Interviewer: We start with an antibody Fv against a helix-turn-helix DNA binding domain protein from unclassified Caudoviricetes.

The target is: MNDEVRVPVAPYCDYCNREAFYRVKLTSDCDSWANLCGLHYRTIKNAQWRPFKRIIVLNEDGTDKIRMDPDYDL

The starting design is: VH: QVQLQQPGAELVKPGASVKLSCKASGYTYDNYLMNWVKQRPGQGLEWIGNVFPGAGEINYNEKFKNKATLTVDTSSSTAYMQLSSLTSDDSAFYYCVRYEPPFKWYWGQGTLVTVSA VL: EIVMTQAAPSVPVTPGESVSISCRSSKSLSRYKDDTKLNWFLQRPGQSPQLLIYRASNRYSGVPDRFSGSGSETAFTLRTSRVEAEDVGVYYCMQNFQSPRTFGSGTKLELK

How does it sit?

Designer: Numbering each chain sequentially, heavy-chain Leu33, Phe52 and Pro101 surround target Tyr15, while light-chain Arg31 lies along the target loop from Val9 to Tyr12. Salt bridges join heavy-chain Lys104 to target Asp29 and light-chain Lys37 to target Asp14. All structures and effects here come from computational prediction, not measurement.

Interviewer: What does heavy-chain F52L/K104G do?

Designer: It is predicted to be neutral, so the starting design stays. Leucine keeps phenylalanine's contacts with target Tyr15 and Ile44 but misses His40, and glycine gives up the bridge to target Asp29. Neither lost contact seems essential here.

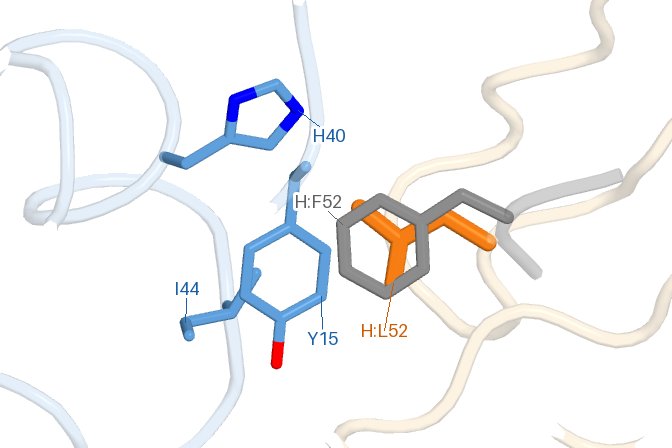
Heavy-chain F52L beside target Tyr15, His40 and Ile44, with the old side chain gray, the new orange and the target blue. Here and below, any dashes link polar atoms that lie close in one sampled model; the text counts only contacts that most of the models share.

Interviewer: And light-chain R31I?

Designer: That is a large predicted loss. Arginine rests against target Val9 and Tyr12 and hydrogen-bonds to Tyr12 and the Ala10 backbone. Isoleucine's side chain cannot make such bonds, which may be why the mutant has no reliable placement.

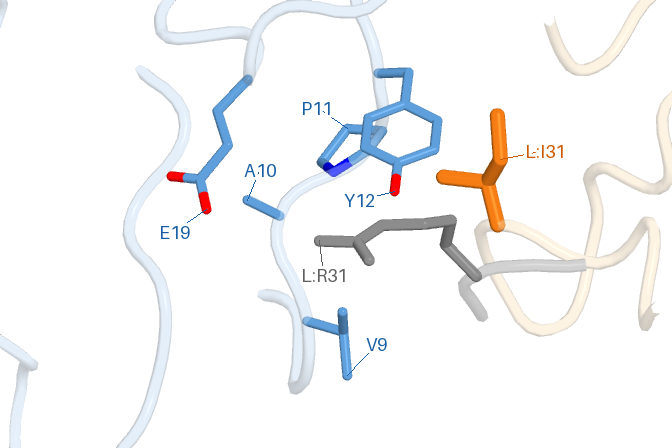
Light-chain R31I, laid onto the earlier pose, near target Val9, Ala10 and Tyr12.

Interviewer: What about heavy-chain L33G/P101F with light-chain D35N?

Designer: It is expected to hurt badly, and no dependable pose emerges. Both heavy-chain positions touched target Tyr15, whereas light-chain Asp35 only grazed the target. A cavity beside a bulky new ring could spoil the tyrosine's seat, though the substitutions cannot be separated.

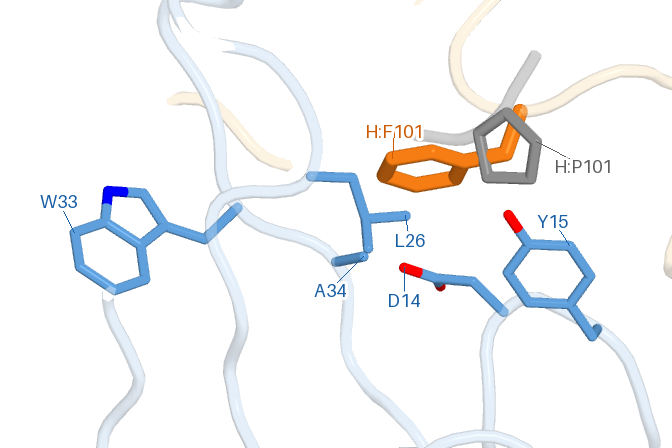
Heavy-chain P101F near target Asp14, Tyr15 and Trp33.

Interviewer: Heavy-chain L33I/F103R with light-chain K37N?

Designer: This is predicted to weaken binding, leaving the pose uncertain. Isoleucine branches differently beside target Tyr15, and asparagine lacks the charge that paired with target Asp14. Arginine replaces a ring that only brushed target Asp31 and Ser32. Any of these could contribute.

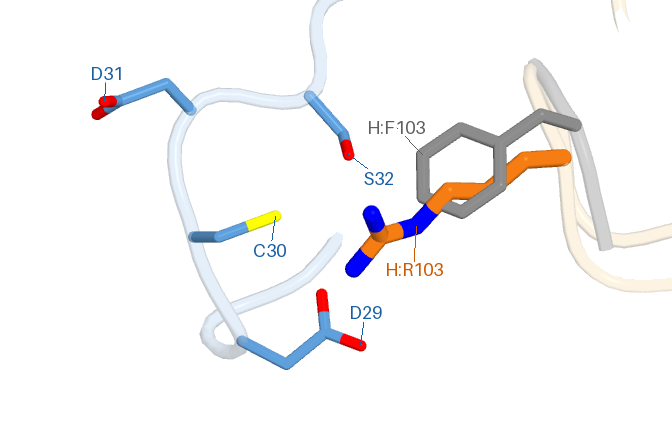
Heavy-chain F103R beside target Asp29, Asp31 and Ser32.

Interviewer: How does heavy-chain L33Y/F52I fare?

Designer: It is predicted to be strongly deleterious. Both original residues press against target Tyr15, and the mutant cannot be placed with confidence. The larger tyrosine and beta-branched isoleucine may together be the wrong shape for this patch.

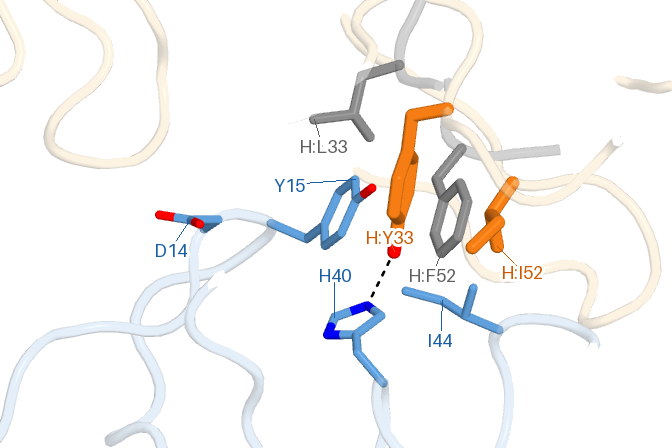
Heavy-chain L33Y/F52I near target Tyr15, His40 and Ile44.

Interviewer: And heavy-chain L33S/F52W with light-chain D35R?

Designer: Another large predicted loss, with no settled pose. Serine removes nonpolar surface beside target Tyr15, tryptophan adds bulk there, and arginine reverses a peripheral charge. These losses suggest heavy-chain Leu33 matters, although it has not been changed alone.

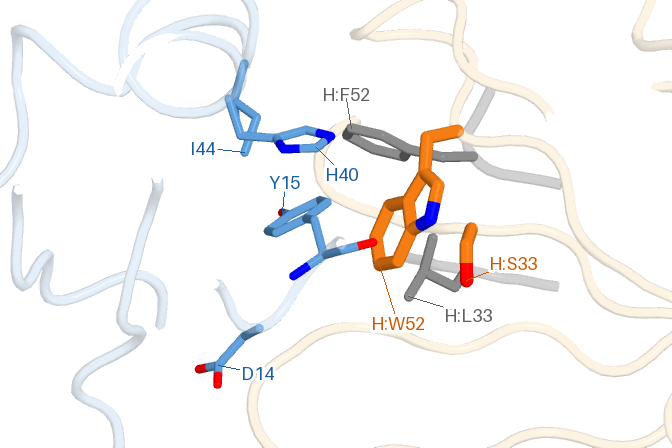
Heavy-chain L33S/F52W around target Tyr15, His40 and Ile44.

Interviewer: What happens with heavy-chain N31Y?

Designer: It is expected to hurt. Tyrosine keeps the backbone hydrogen bond to target Tyr15 and the contact with Ile44, while reaching target Leu26 and bonding to the Lys45 backbone. These contacts do not explain the loss.

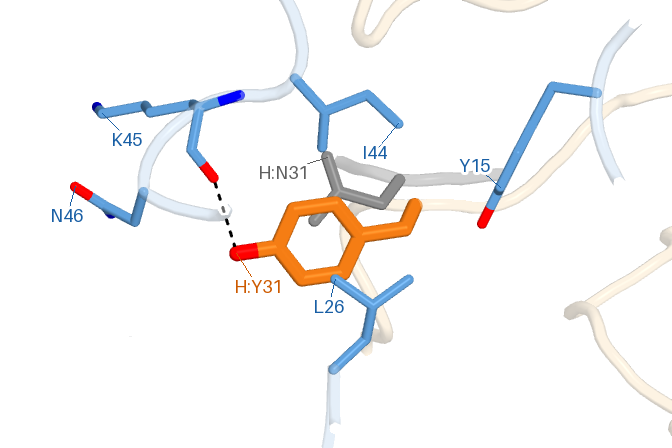
Heavy-chain N31Y among target Tyr15, Leu26, Ile44 and Lys45.

Interviewer: And light-chain K33Y?

Designer: It is predicted to strengthen binding, making this the best design so far. Neither residue touches the target consistently, so the effect may be indirect. Elsewhere, target Asp31 gains packing from heavy-chain Phe103 and a hydrogen bond from light-chain Tyr54.

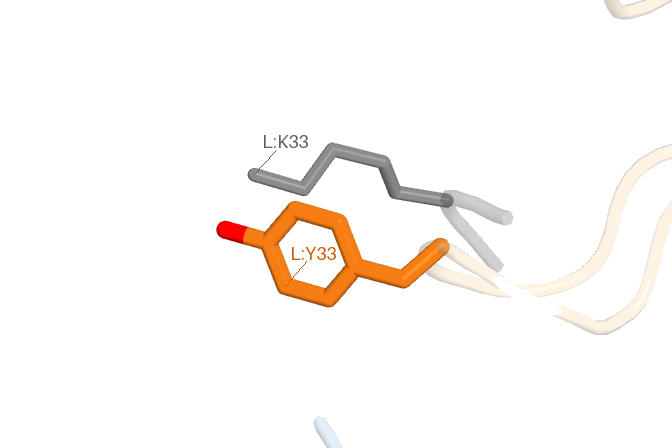
Light-chain K33Y, with no target residue close enough to draw.

Interviewer: On that background, heavy-chain Y29L with light-chain R31L?

Designer: Binding is predicted to weaken sharply. The heavy-chain leucine loses target Thr27. The light-chain leucine retains only target Pro11, giving up Val9, Tyr12 and the Ala10 backbone bond. The pose shifts, and new salt bridges elsewhere apparently fail to compensate.

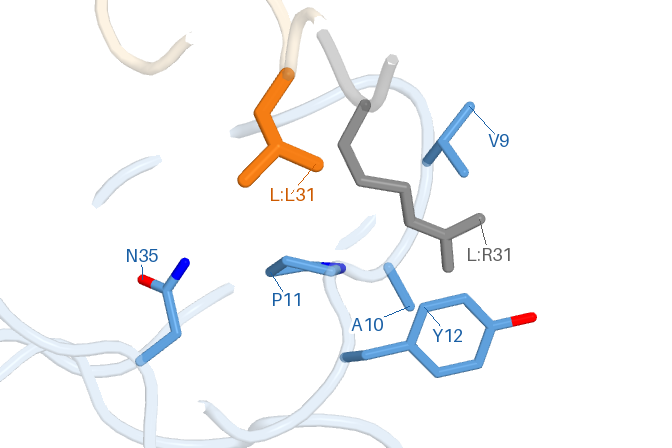
Light-chain R31L beside target Val9 through Tyr12.

Interviewer: What about heavy-chain F103T with light-chain Y32R/Y54N?

Designer: That is a predicted loss. Threonine meets target Cys30 instead of Asp31, asparagine drops the hydrogen bond to that aspartate, and arginine only skims target Pro8, where tyrosine packed. Releasing target Asp31 is one plausible cause.

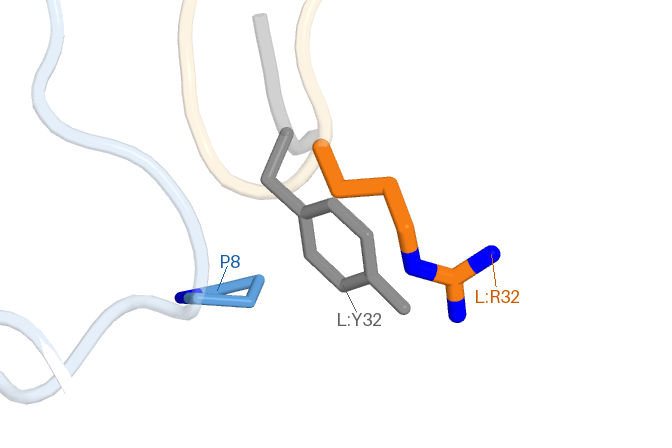
Light-chain Y32R beside target Pro8.

Interviewer: Heavy-chain P101D with light-chain F97Y/S99G?

Designer: It is expected to hurt greatly, with no trustworthy pose. The proline lay against target Tyr15 and the phenylalanine against target Tyr12, while the serine hardly reached target Asn17. An aspartate near target Asp14 could be repelled, but its effect is not isolated.

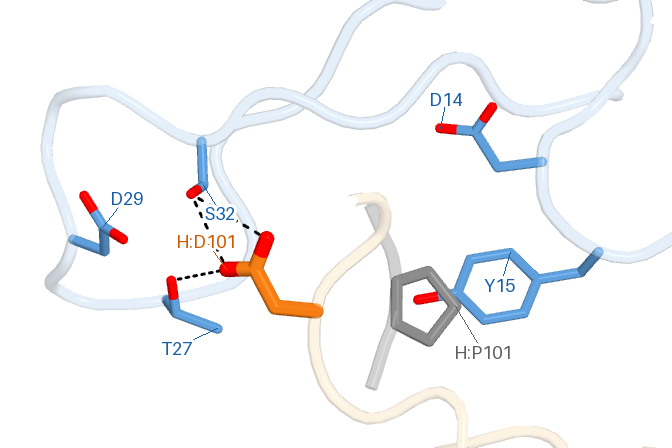
Heavy-chain P101D near target Asp14, Tyr15 and Asp29.

Interviewer: And heavy-chain G54P with light-chain Y32S/S99L?

Designer: This is predicted to be beneficial, and all three carry forward. Light-chain Leu99 packs against target Asn17 and forms a backbone hydrogen bond with it, where serine made only glancing contact. Heavy-chain Pro54 edges toward target Thr43 and Lys45, and neighbouring heavy-chain Ala55 now meets that threonine. Light-chain Ser32 largely releases target Pro8. The credit belongs to the combination.

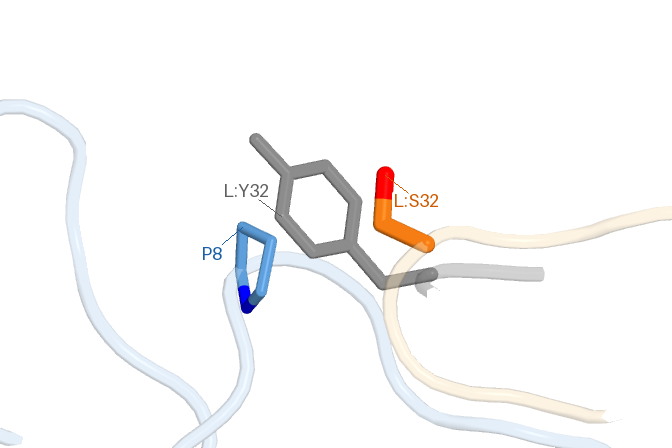
Light-chain Y32S beside target Pro8.

Interviewer: How about heavy-chain Y29L/A55S with light-chain D34W?

Designer: The mutant is predicted to be deleterious. Leucine again loses target Thr27, though serine keeps target Thr43. Tryptophan only brushes target Pro8, abandoning aspartate's contact with target Pro11 and hydrogen bond to Asn35. Either lost foothold could matter.

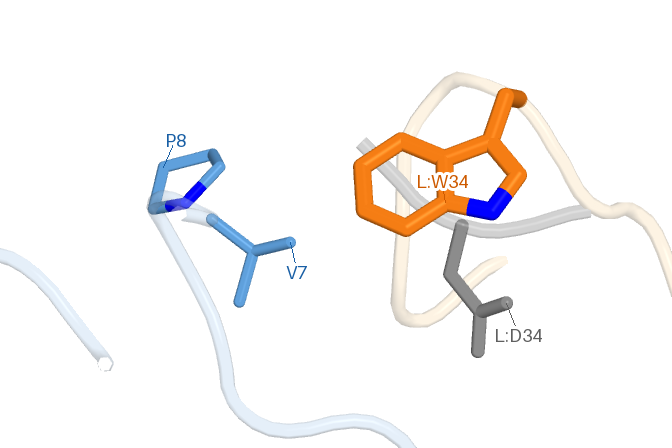
Light-chain D34W near target Val7 and Pro8, with the old binder laid onto the new pose.

Interviewer: Heavy-chain D30L/P54R with light-chain R31Q?

Designer: Predicted binding is essentially unchanged, and these are not kept. Leucine loses a salt bridge to target Lys45, and arginine packs against that lysine despite their like charges. Glutamine trades the old loop contacts for target Pro11 and a hydrogen bond to target Asn35. Light-chain Arg31 is thus replaceable in this company, perhaps because glutamine finds another polar partner.

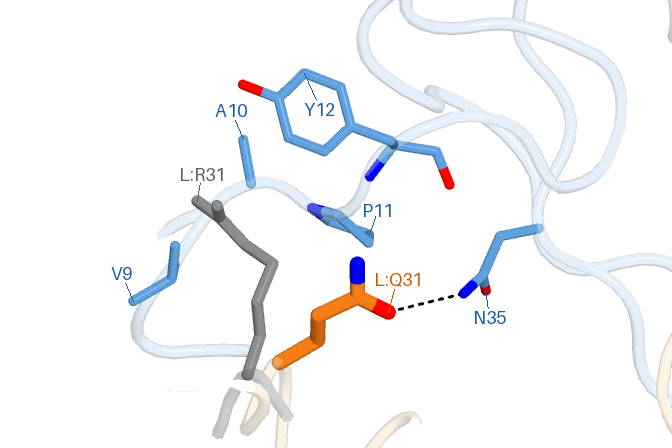
Light-chain R31Q near target Pro11, Tyr12 and Asn35.

Interviewer: What does heavy-chain P102T do?

Designer: Alone, it brings a large predicted loss. Proline fits against target Ser32, Trp33 and Ala34, whereas threonine keeps only Ser32. Adjacent heavy-chain Phe103 also leaves target Asp29 and Asp31, suggesting that proline's rigid ring shapes the loop as well as packing.

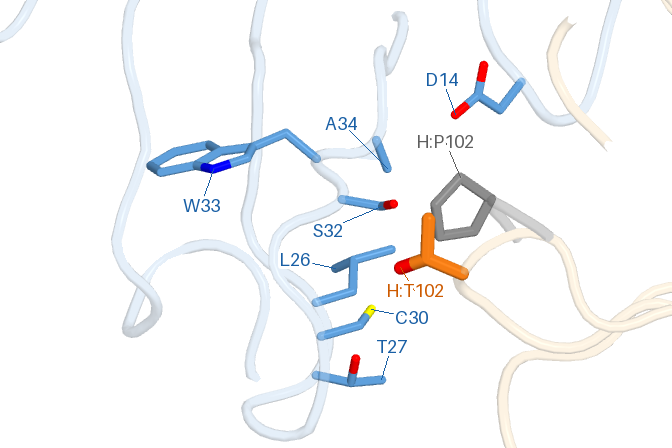
Heavy-chain P102T beside target Ser32, Trp33 and Ala34.

Interviewer: And heavy-chain F103Y with light-chain T36N?

Designer: The pair is expected to help and joins the best design so far. Tyrosine keeps a ring against target Asp31 and adds hydrogen bonds to target Asp29 and Asp31, chemistry that suits an acidic loop. Light-chain position 36 has no lasting contact before or after, so tyrosine is the likelier contributor, though unproven. Light-chain Arg31 also gains a salt bridge to target Glu19.

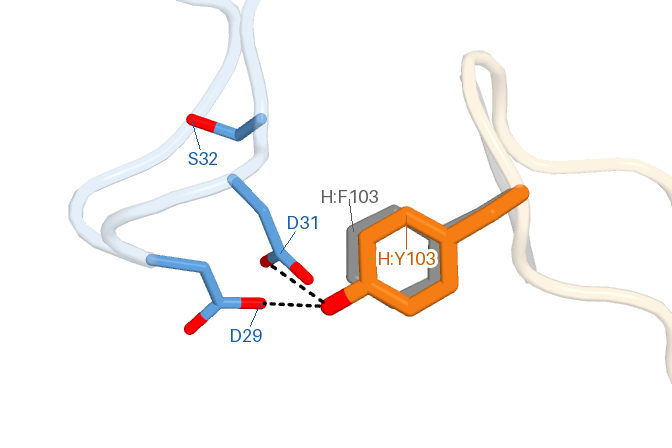
Heavy-chain F103Y beside target Asp29, Asp31 and Ser32.

Interviewer: What about light-chain R31H/Y54H?

Designer: It is predicted to weaken binding. Light-chain His31 keeps only target Pro11, losing arginine's hydrogen bonds and the bridge to target Glu19. Light-chain His54 loses the bond to target Asp31. Histidine may lack the reach at both sites.

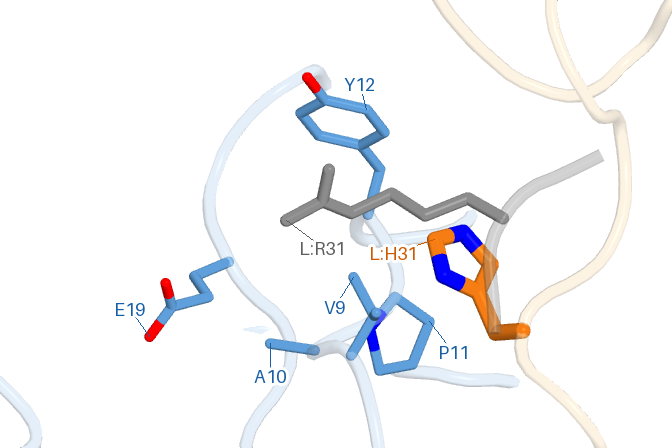
Light-chain R31H near target Pro11, Tyr12 and Glu19.

Interviewer: And heavy-chain Y103W?

Designer: That substitution is predicted to be neutral, so tyrosine stays. Tryptophan loses the hydrogen bond to target Asp29 but still lies against target Asp31 and bonds to its backbone. Either hydrogen-bonding aromatic seems to serve.

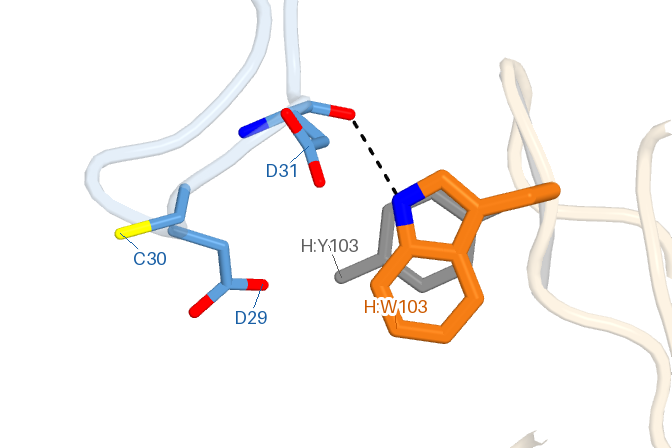
Heavy-chain Y103W beside target Asp29, Cys30 and Asp31.

Interviewer: Which design is best overall?

Designer: The one carrying heavy-chain G54P/F103Y and light-chain Y32S/K33Y/T36N/S99L, a large predicted gain over the start with a confidently modelled interface. Light-chain Tyr33, initially without a steady partner, now nestles among target Val5, Val7, Pro11, Arg23 and Asn35.

Its sequence is: VH: QVQLQQPGAELVKPGASVKLSCKASGYTYDNYLMNWVKQRPGQGLEWIGNVFPPAGEINYNEKFKNKATLTVDTSSSTAYMQLSSLTSDDSAFYYCVRYEPPYKWYWGQGTLVTVSA VL: EIVMTQAAPSVPVTPGESVSISCRSSKSLSRSYDDNKLNWFLQRPGQSPQLLIYRASNRYSGVPDRFSGSGSETAFTLRTSRVEAEDVGVYYCMQNFQLPRTFGSGTKLELK

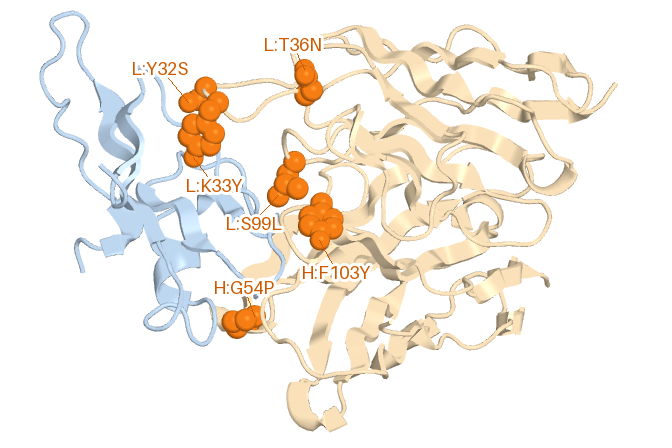
The final complex, with the target pale blue, the binder pale orange and side chains that differ from the start as orange spheres.

Interviewer: So what does this target want from a binder?

Designer: The predictions favor close nonpolar packing around target Tyr15, from heavy-chain Leu33, Pro101 and Phe52, with leucine apparently tolerated at 52. They favor heavy-chain Pro102 against target Ser32 and Trp33, and heavy-chain Tyr29 against target Thr27. The acidic loop around target Asp31 suits aromatics that donate hydrogen bonds: tyrosine or tryptophan at heavy-chain 103, and light-chain Tyr54.

On the light chain, they also favor a long polar side chain at 31, with arginine the best supported, tyrosine at 33 and, as part of a combination, leucine at 99 against target Asn17.

The clearest things to avoid are heavy-chain P102T, heavy-chain N31Y and light-chain R31I, each a predicted loss alone. Evidence from combined substitutions also argues against disturbing heavy-chain Leu33 or Pro101.